Nanobody changes at a helix and strand site on lumazine synthase

This site posed a problem of mixed chemistry. A binder had to satisfy the backbone hydrogen-bonding groups of a strand and cover the nonpolar parts of an adjoining helix, with acidic and basic side chains around the rim. The target was 6,7-dimethyl-8-ribityllumazine synthase from Candidatus Sysuiplasma superficiale, or possibly one domain of it. All structures and binding outcomes here came from prediction, and none was measured in an assay.

Target sequence: MPGRTKARAAIVCSEFNEEITSRMFSRATERCRENGMAVTATCIVPGAFDIPLFLDLLLSRRDVDCAITLGAIVKGDTDHDSVIAREVASSVVGLSLKHGKPVALGISGPGMTWEQASDRAEEYAVRAADAAMKMTLTLRKMRRARRRNAE

Starting nanobody: QVQLVESGGGLVQAGGSLRLSCAASGRGFSMMPMGWFRQAPGKEREFVAAINSPGDKTYYADSVKGRFTISRDNAKNTVYLQMNSLKPEDTAVYYCAAFLSFIGEGLDADQADYWGQGTQVTVSS

Backbone model:
Amino acid sequence: MPGRTKARAAIVCSEFNEEITSRMFSRATERCRENGMAVTATCIVPGAFDIPLFLDLLLSRRDVDCAITLGAIVKGDTDHDSVIAREVASSVVGLSLKHGKPVALGISGPGMTWEQASDRAEEYAVRAADAAMKMTLTLRKMRRARRRNAE
Amino acid sequence: QVQLVESGGGLVQAGGSLRLSCAASGRGFSMMPMGWFRQAPGKEREFVAAINSPGDKTYYADSVKGRFTISRDNAKNTVYLQMNSLKPEDTAVYYCAAFLSFIGEGLDADQADYWGQGTQVTVSS
């Protein structure tokens, strides 16, 4: 029951804007515990752009059922905040499909001020942890149904 | 970018107690699993205790279970090691370590990203 019914999550968290992202990390970890998810791996990376490489490594693990990505892209960090945010999100979706494992996108921005990102940090973290759990359970249910139809 | 400073070491009689502190400066302490390691003269550095980022899971070497307690205060950026029922075999330099990544339940010295300078603990018989 415990080991087979619980999701096992990896968390990849950017330390850029770390006052915000450390709160996101703490709240996501707490929410995973509340949901019955075990956090089996964590990785702190310099910035949001660095998330996909380490996400790929962690998603390859047999003890990882899903992943949660955390970060904050604040308005004005670069001239290309929106492009960087799109490229990271696209890579995260691609890695989710590559590994057949849910990945929750908990990266705030672009276009938020520091204050806006700070005010919503815990909200983004909770949504990401909840999405990771819900998607993992849904995927398992659909895979069971598919196996029954193929018998 | 994290600096770690241990304190609280010293000389103590067997059966006594000490509390070590590790103060972290820099950013990101609350996201980092933390650990204590020790090195006796002529021996390799060995794992003592570890604590996850929120502070709600702890891990201990078999040789210290029931005697040592690791804890953390994220508001003060500090990790503690309460050492009770000390034995001469606990004599070592104790090091605080911080981790940017954590995989599974084990922590090896090779995985540590930041180290403190160490504090000497000497237990007399």

Numbering ran sequentially along each chain, without an antibody scheme. At the start, the binder's CDR3 lay along the target strand, where L100, F102 and G104 made backbone hydrogen bonds to target I44, T42 and T40. CDR1 and CDR2 met the target helix running through E18, F25 and R33. Each candidate was built on the best design so far, called the reference, and compared with it.

1. Following N52I in CDR2, the complex was predicted to be more stable. Neither asparagine nor isoleucine held a steady contact with the target, although binder F102 began to pack against target T40. The contacts did not explain the gain well, and any effect on loop shape was only an inference. This candidate became the reference.

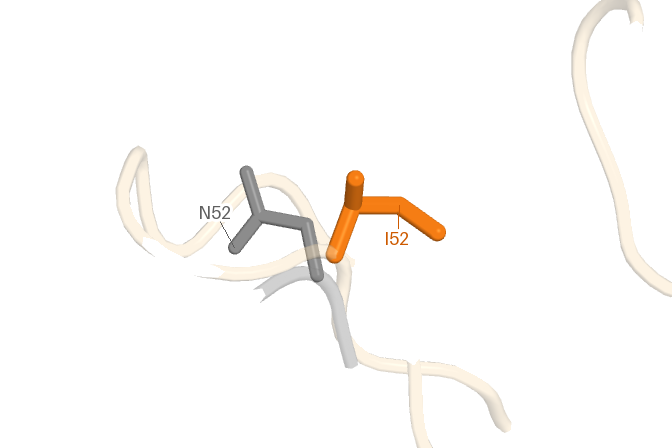
N52I, with no target residue near enough to draw; in these close-ups the old side chain is gray, the new one orange and target residues blue. The close-ups each come from a single predicted structure, whose polar contacts are dashed; some don't hold up in repeat predictions, and the text doesn't count them.

2. As a result of L100I in CDR3, predicted affinity fell. The backbone hydrogen bond to target I44 survived, so the contacts offered no explanation. Isoleucine branches closer to the backbone than leucine, and that shape may have fitted less well beside the strand. Leucine stayed.

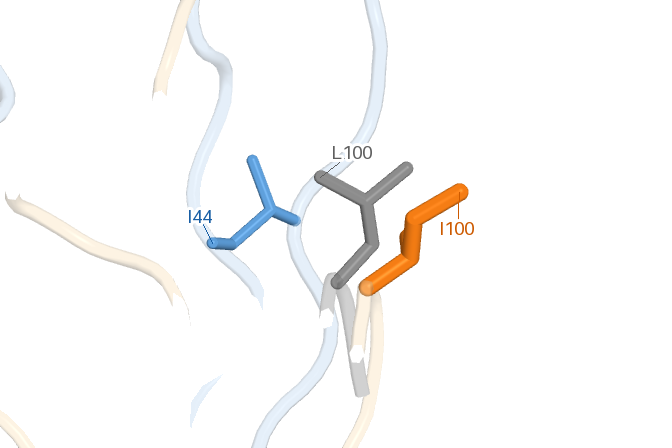
L100I beside target I44.

3. The L100D candidate was predicted to bind less tightly than the reference. Again the backbone bond to target I44 held. A carboxylate next to a nonpolar side chain can lose hydration without finding a partner, which was a plausible cost, though the isoleucine result suggested that leucine's shape mattered too. The change was dropped.

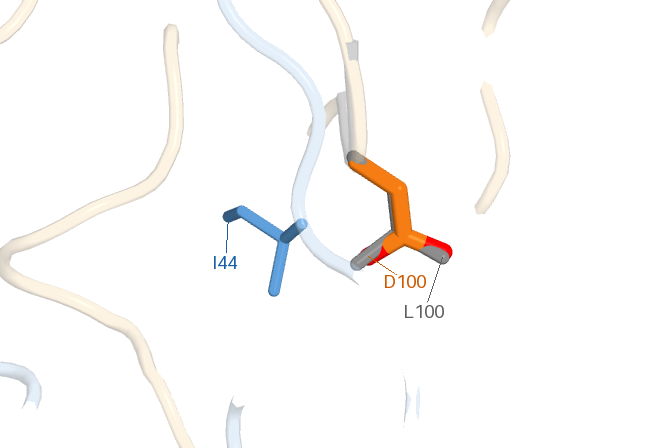
L100D beside target I44.

4. Following L100E, the modelled complex was less stable. Glutamate kept the backbone bond to target I44, while binder P54 lost its packing against target T29. The longer acid appeared no better a substitute for leucine than the shorter one, and the reference stood.

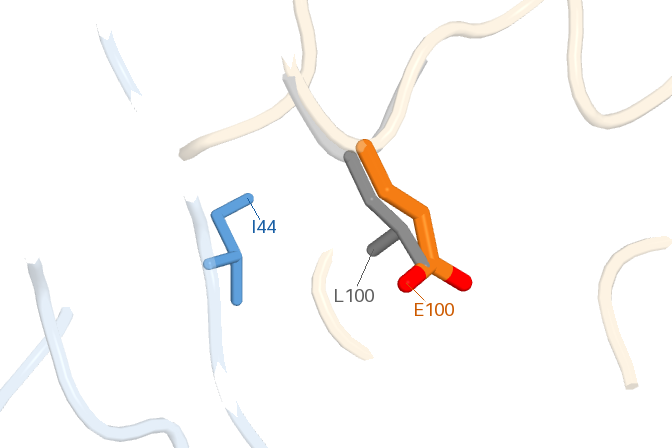
L100E beside target I44.

5. With I103L in CDR3, predicted affinity was neither gained nor lost. Isoleucine had rested against target L58 and R61, whereas leucine made a hydrogen bond to R61 through its backbone. Binder M31 also picked up packing with target C13. These differences seemed to balance, and isoleucine was retained.

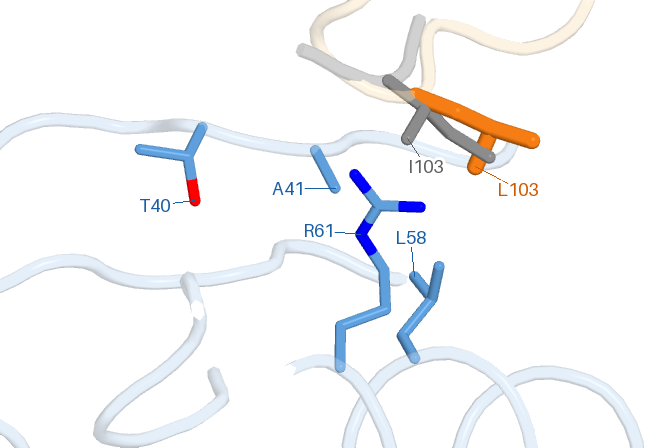
I103L with target T40, A41, L58 and R61.

6. The S101L candidate, also changed in CDR3, was predicted to bind more tightly than the reference. Both serine and leucine packed against target C43 in the strand. The partner was the same, but a larger hydrocarbon side chain probably covered the fairly nonpolar cysteine better than a small hydroxyl did. S101L joined N52I in the reference.

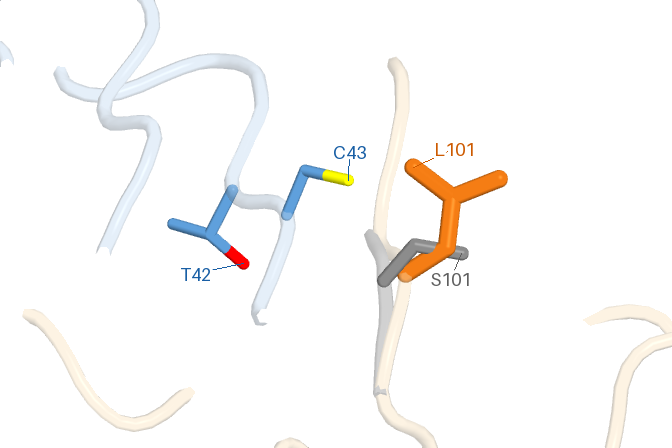
S101L with target T42 and C43.

7. Following I103F, the complex was computed to be less stable. Phenylalanine kept isoleucine's contacts with target L58 and R61 and reached A41 as well. Elsewhere, binder P54 gained packing with target F25, but binder G28 lost its backbone hydrogen bond to target E18. The bulkier ring may have nudged the binder out of position, and the extra contact did not pay. The change was discarded.

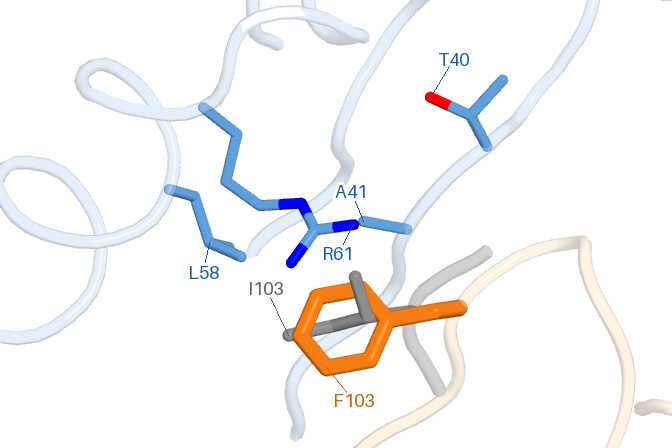
I103F with target T40, A41, L58 and R61.

8. As a result of G28D in CDR1 and P54A in CDR2, predicted affinity declined. Glycine's backbone hydrogen bond to target E18 gave way to a glancing contact by aspartate, and binder R27 came off E18. Alanine kept proline's contact with target T29 but not the one with V39. Binder E105 also came close to target D63, acid against acid. Repulsion and lost packing were both plausible causes, but the two changes could not be separated. Neither was kept.

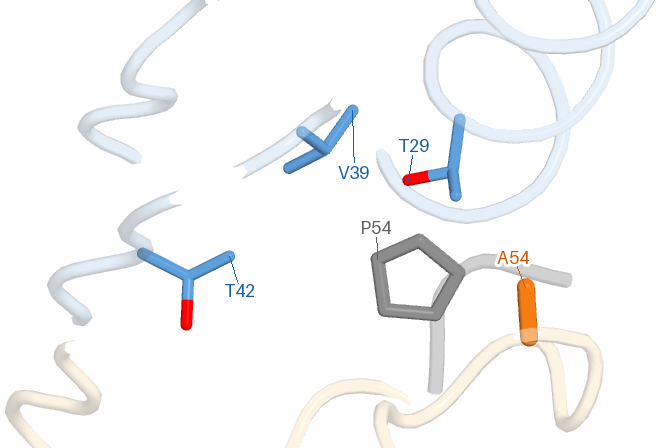
P54A with target T29, V39 and T42.

9. The candidate carrying F99L and F102V in CDR3 was predicted to bind far less tightly than the reference. F99 had only grazed target I44, while F102 had packed against target T40 and paired its backbone with T42. No reliable binding pose emerged, so the new contacts could not be read. Removing both rings may have undermined the loop's shape, though neither change could be blamed alone. Both were dropped.

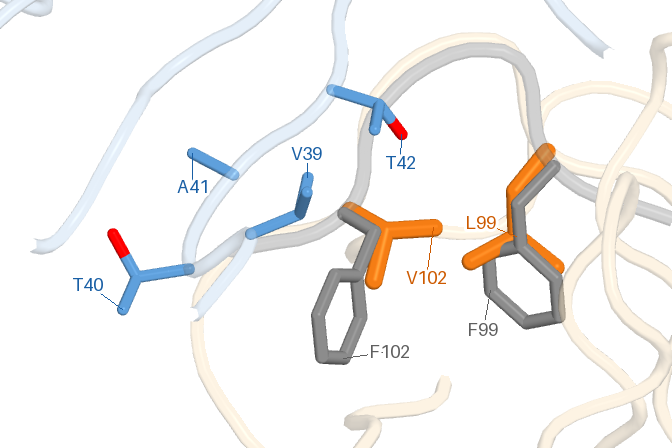
F102V and F99L with target V39, T40, A41 and T42.

10. Following M32P in CDR1, the modelled complex was more stable. Proline, like methionine, made only marginal contact with target I44, but the pose shifted. Binder R27 and G28 left target E18, and binder M31 left target S22, while binder F29 gained packing against target C13, E15 and T21. Proline restricts the backbone, so it may have favored a loop shape that seated F29 between helix and strand. M32P was carried forward.

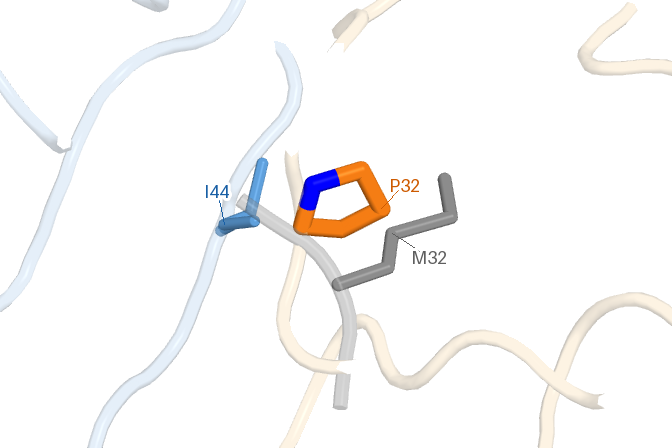
M32P beside target I44.

11. As a result of F102L in CDR3, some predicted affinity was lost. The backbone hydrogen bond to target T42 remained, and the contacts did not account for the decline. A role for the aromatic ring in supporting the loop would fit both this result and the earlier candidate containing F102V. Phenylalanine stayed.

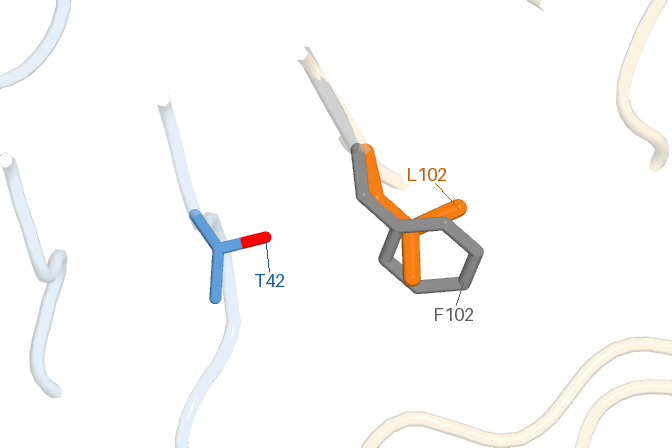
F102L beside target T42.

12. The I52T candidate was predicted to bind less tightly than the reference. In the current pose, isoleucine packed against target V39, whereas threonine made no lasting contact. Since both asparagine and threonine fared worse than isoleucine, this CDR2 position appeared to prefer a larger nonpolar side chain. Isoleucine was retained.

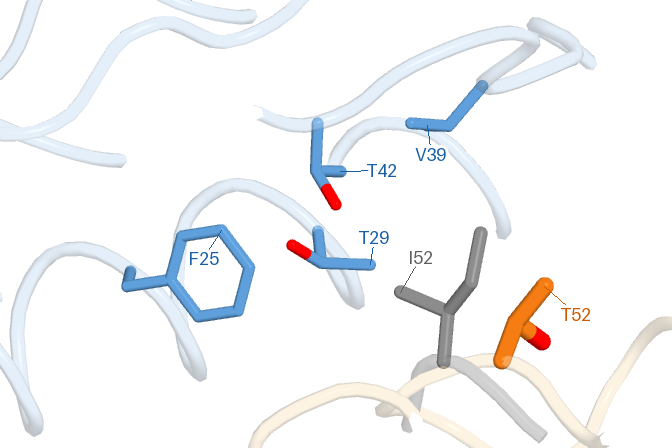
I52T with target F25, T29, V39 and T42.

13. Following P33F in CDR1, the complex was predicted to be far less stable. Proline had packed against target F25, but phenylalanine lay against T42 instead, and binder P32 moved onto target F25 and I44. Binder S30 lost its backbone hydrogen bond to target S22, and binder I52 lost target V39. The large ring probably did not fit the space that proline had filled and displaced its neighbors. The reference stood.

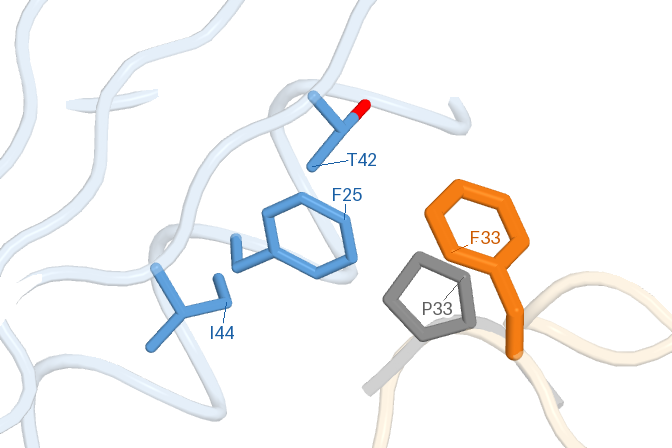
P33F with target F25, T42 and I44.

14. With F29M in CDR1 and L100V in CDR3, predicted affinity fell sharply. F29 had nestled among target C13, E15, T21, S22, F25 and I44, while methionine merely brushed E18. Valine kept the backbone bond to target I44 but lost leucine's packing there. Binder G28 regained its bond to target E18, yet binder S30, P33 and I52 lost their holds on target S22, F25 and V39. The pair seemed to dismantle the central nonpolar cluster, with each change's share unknown. Neither was kept.

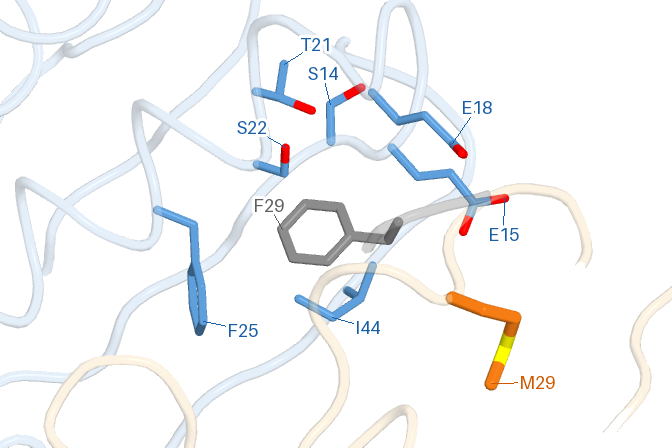
F29M with target S14, E15, E18, T21, S22, F25 and I44.

15. The candidate with F29K and L100K was predicted to bind less tightly than the reference. K29 made no steady contact where phenylalanine had been embedded. K100 kept the backbone bond to target I44 and formed a salt bridge with target E15, but no longer packed on I44. Binder M31 settled against target S22, F25 and I44, while the same S30, P33 and I52 contacts disappeared. The salt bridge and substitute packing apparently could not repay these losses, and both changes were dropped.

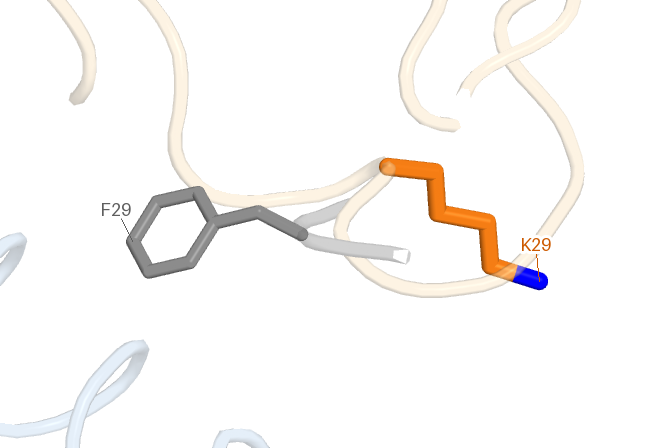
F29K, with the old binder laid onto the new pose and no target residue near enough to draw.

16. Following K57D in CDR2 and E105S in CDR3, the modelled complex was more stable. K57 had made no steady contact, and aspartate only skimmed target T29. E105 had sat near the like charge of target D63, whereas serine hydrogen-bonded to target R61. Binder Y59 gained a hydrogen bond to the backbone of target V39, and binder G104 regained its backbone pairing with target T40. Relief of repulsion was an attractive explanation, but neither change was tried alone. Both entered the reference.

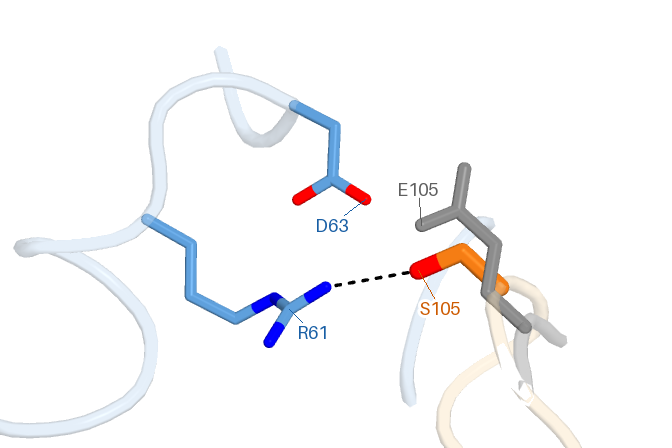
E105S with target R61 and D63.

17. As a result of Y59I in CDR2, predicted affinity was essentially unchanged. Tyrosine's hydrogen bond to the backbone of target V39 vanished, and isoleucine found no steady partner. That bond seemed to contribute little, perhaps because water could replace it. Tyrosine stayed.

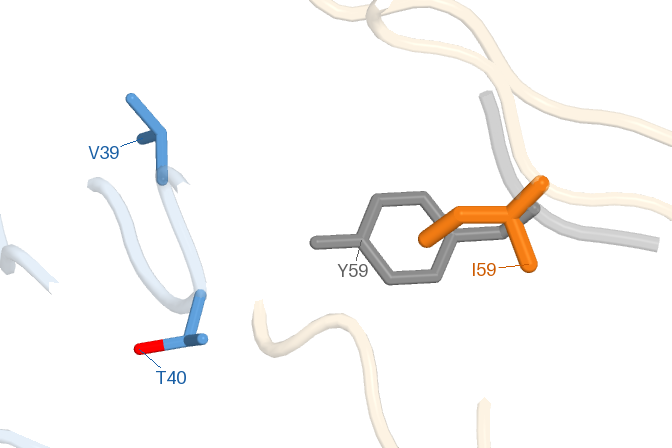
Y59I with target V39 and T40.

18. The I103L candidate, made this time on the current reference, was predicted to bind about as tightly as that design. Both side chains packed against target R61. As before, the position seemed indifferent to which isomer it held, and isoleucine was retained.

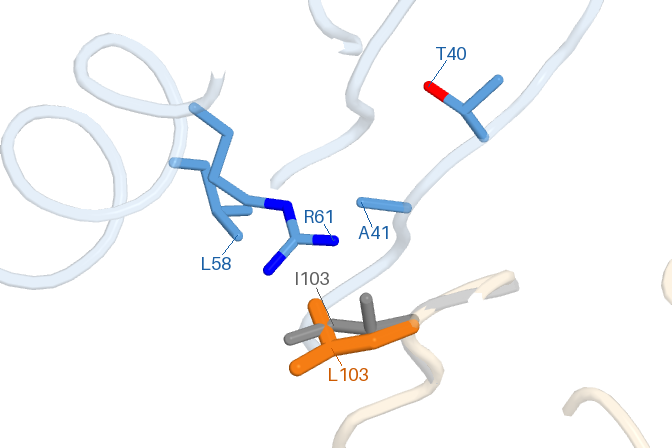
I103L with target T40, A41, L58 and R61.

The best design overall was candidate 16, carrying M32P, N52I, K57D, S101L and E105S. It was predicted to bind far better than the starting nanobody, and its interface was modelled with confidence.

Final nanobody: QVQLVESGGGLVQAGGSLRLSCAASGRGFSMPPMGWFRQAPGKEREFVAAIISPGDDTYYADSVKGRFTISRDNAKNTVYLQMNSLKPEDTAVYYCAAFLLFIGSGLDADQADYWGQGTQVTVSS

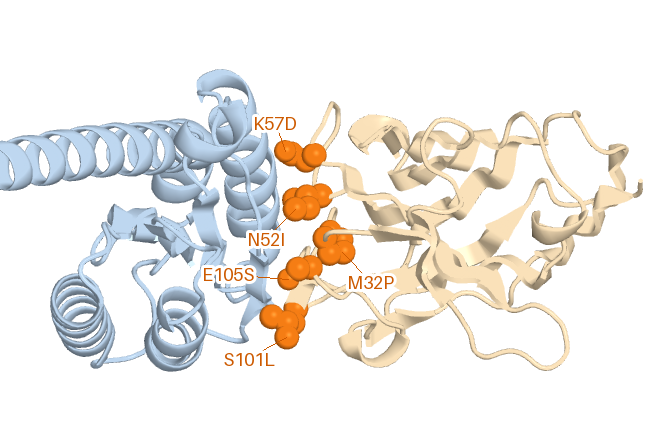
The whole final complex, with the target pale blue, the binder pale orange and side chains that differ from the start as orange spheres.

For this target, the predictions favored a CDR3 paired with the strand, through the backbones of binder 100, 102 and 104 to target I44, T42 and T40. Side chains mattered even where those bonds persisted. Leucine was preferred at 100 over isoleucine or an acid, leucine over serine at 101 against target C43, and phenylalanine over leucine at 102. Position 103, beside target R61, accepted isoleucine or leucine but fared worse with phenylalanine.

Toward the helix, the favored arrangement seated binder F29 among target C13, T21, F25 and I44, with binder S30 hydrogen-bonded to target S22. It had proline at binder 32, a compact proline at 33 against target F25, and a nonpolar isoleucine at 52 against target F25 and V39. At the rim, the predictions favored serine at 105, near target R61 and D63, together with aspartate at 57, while tyrosine at 59 was dispensable.

The predictions argued against a bulky ring at 33, a small polar residue at 52, and replacing F29 and L100 together or F99 and F102 together. Less directly, they argued against placing acids beside target E18 or D63. A new salt bridge did not make up for lost central packing.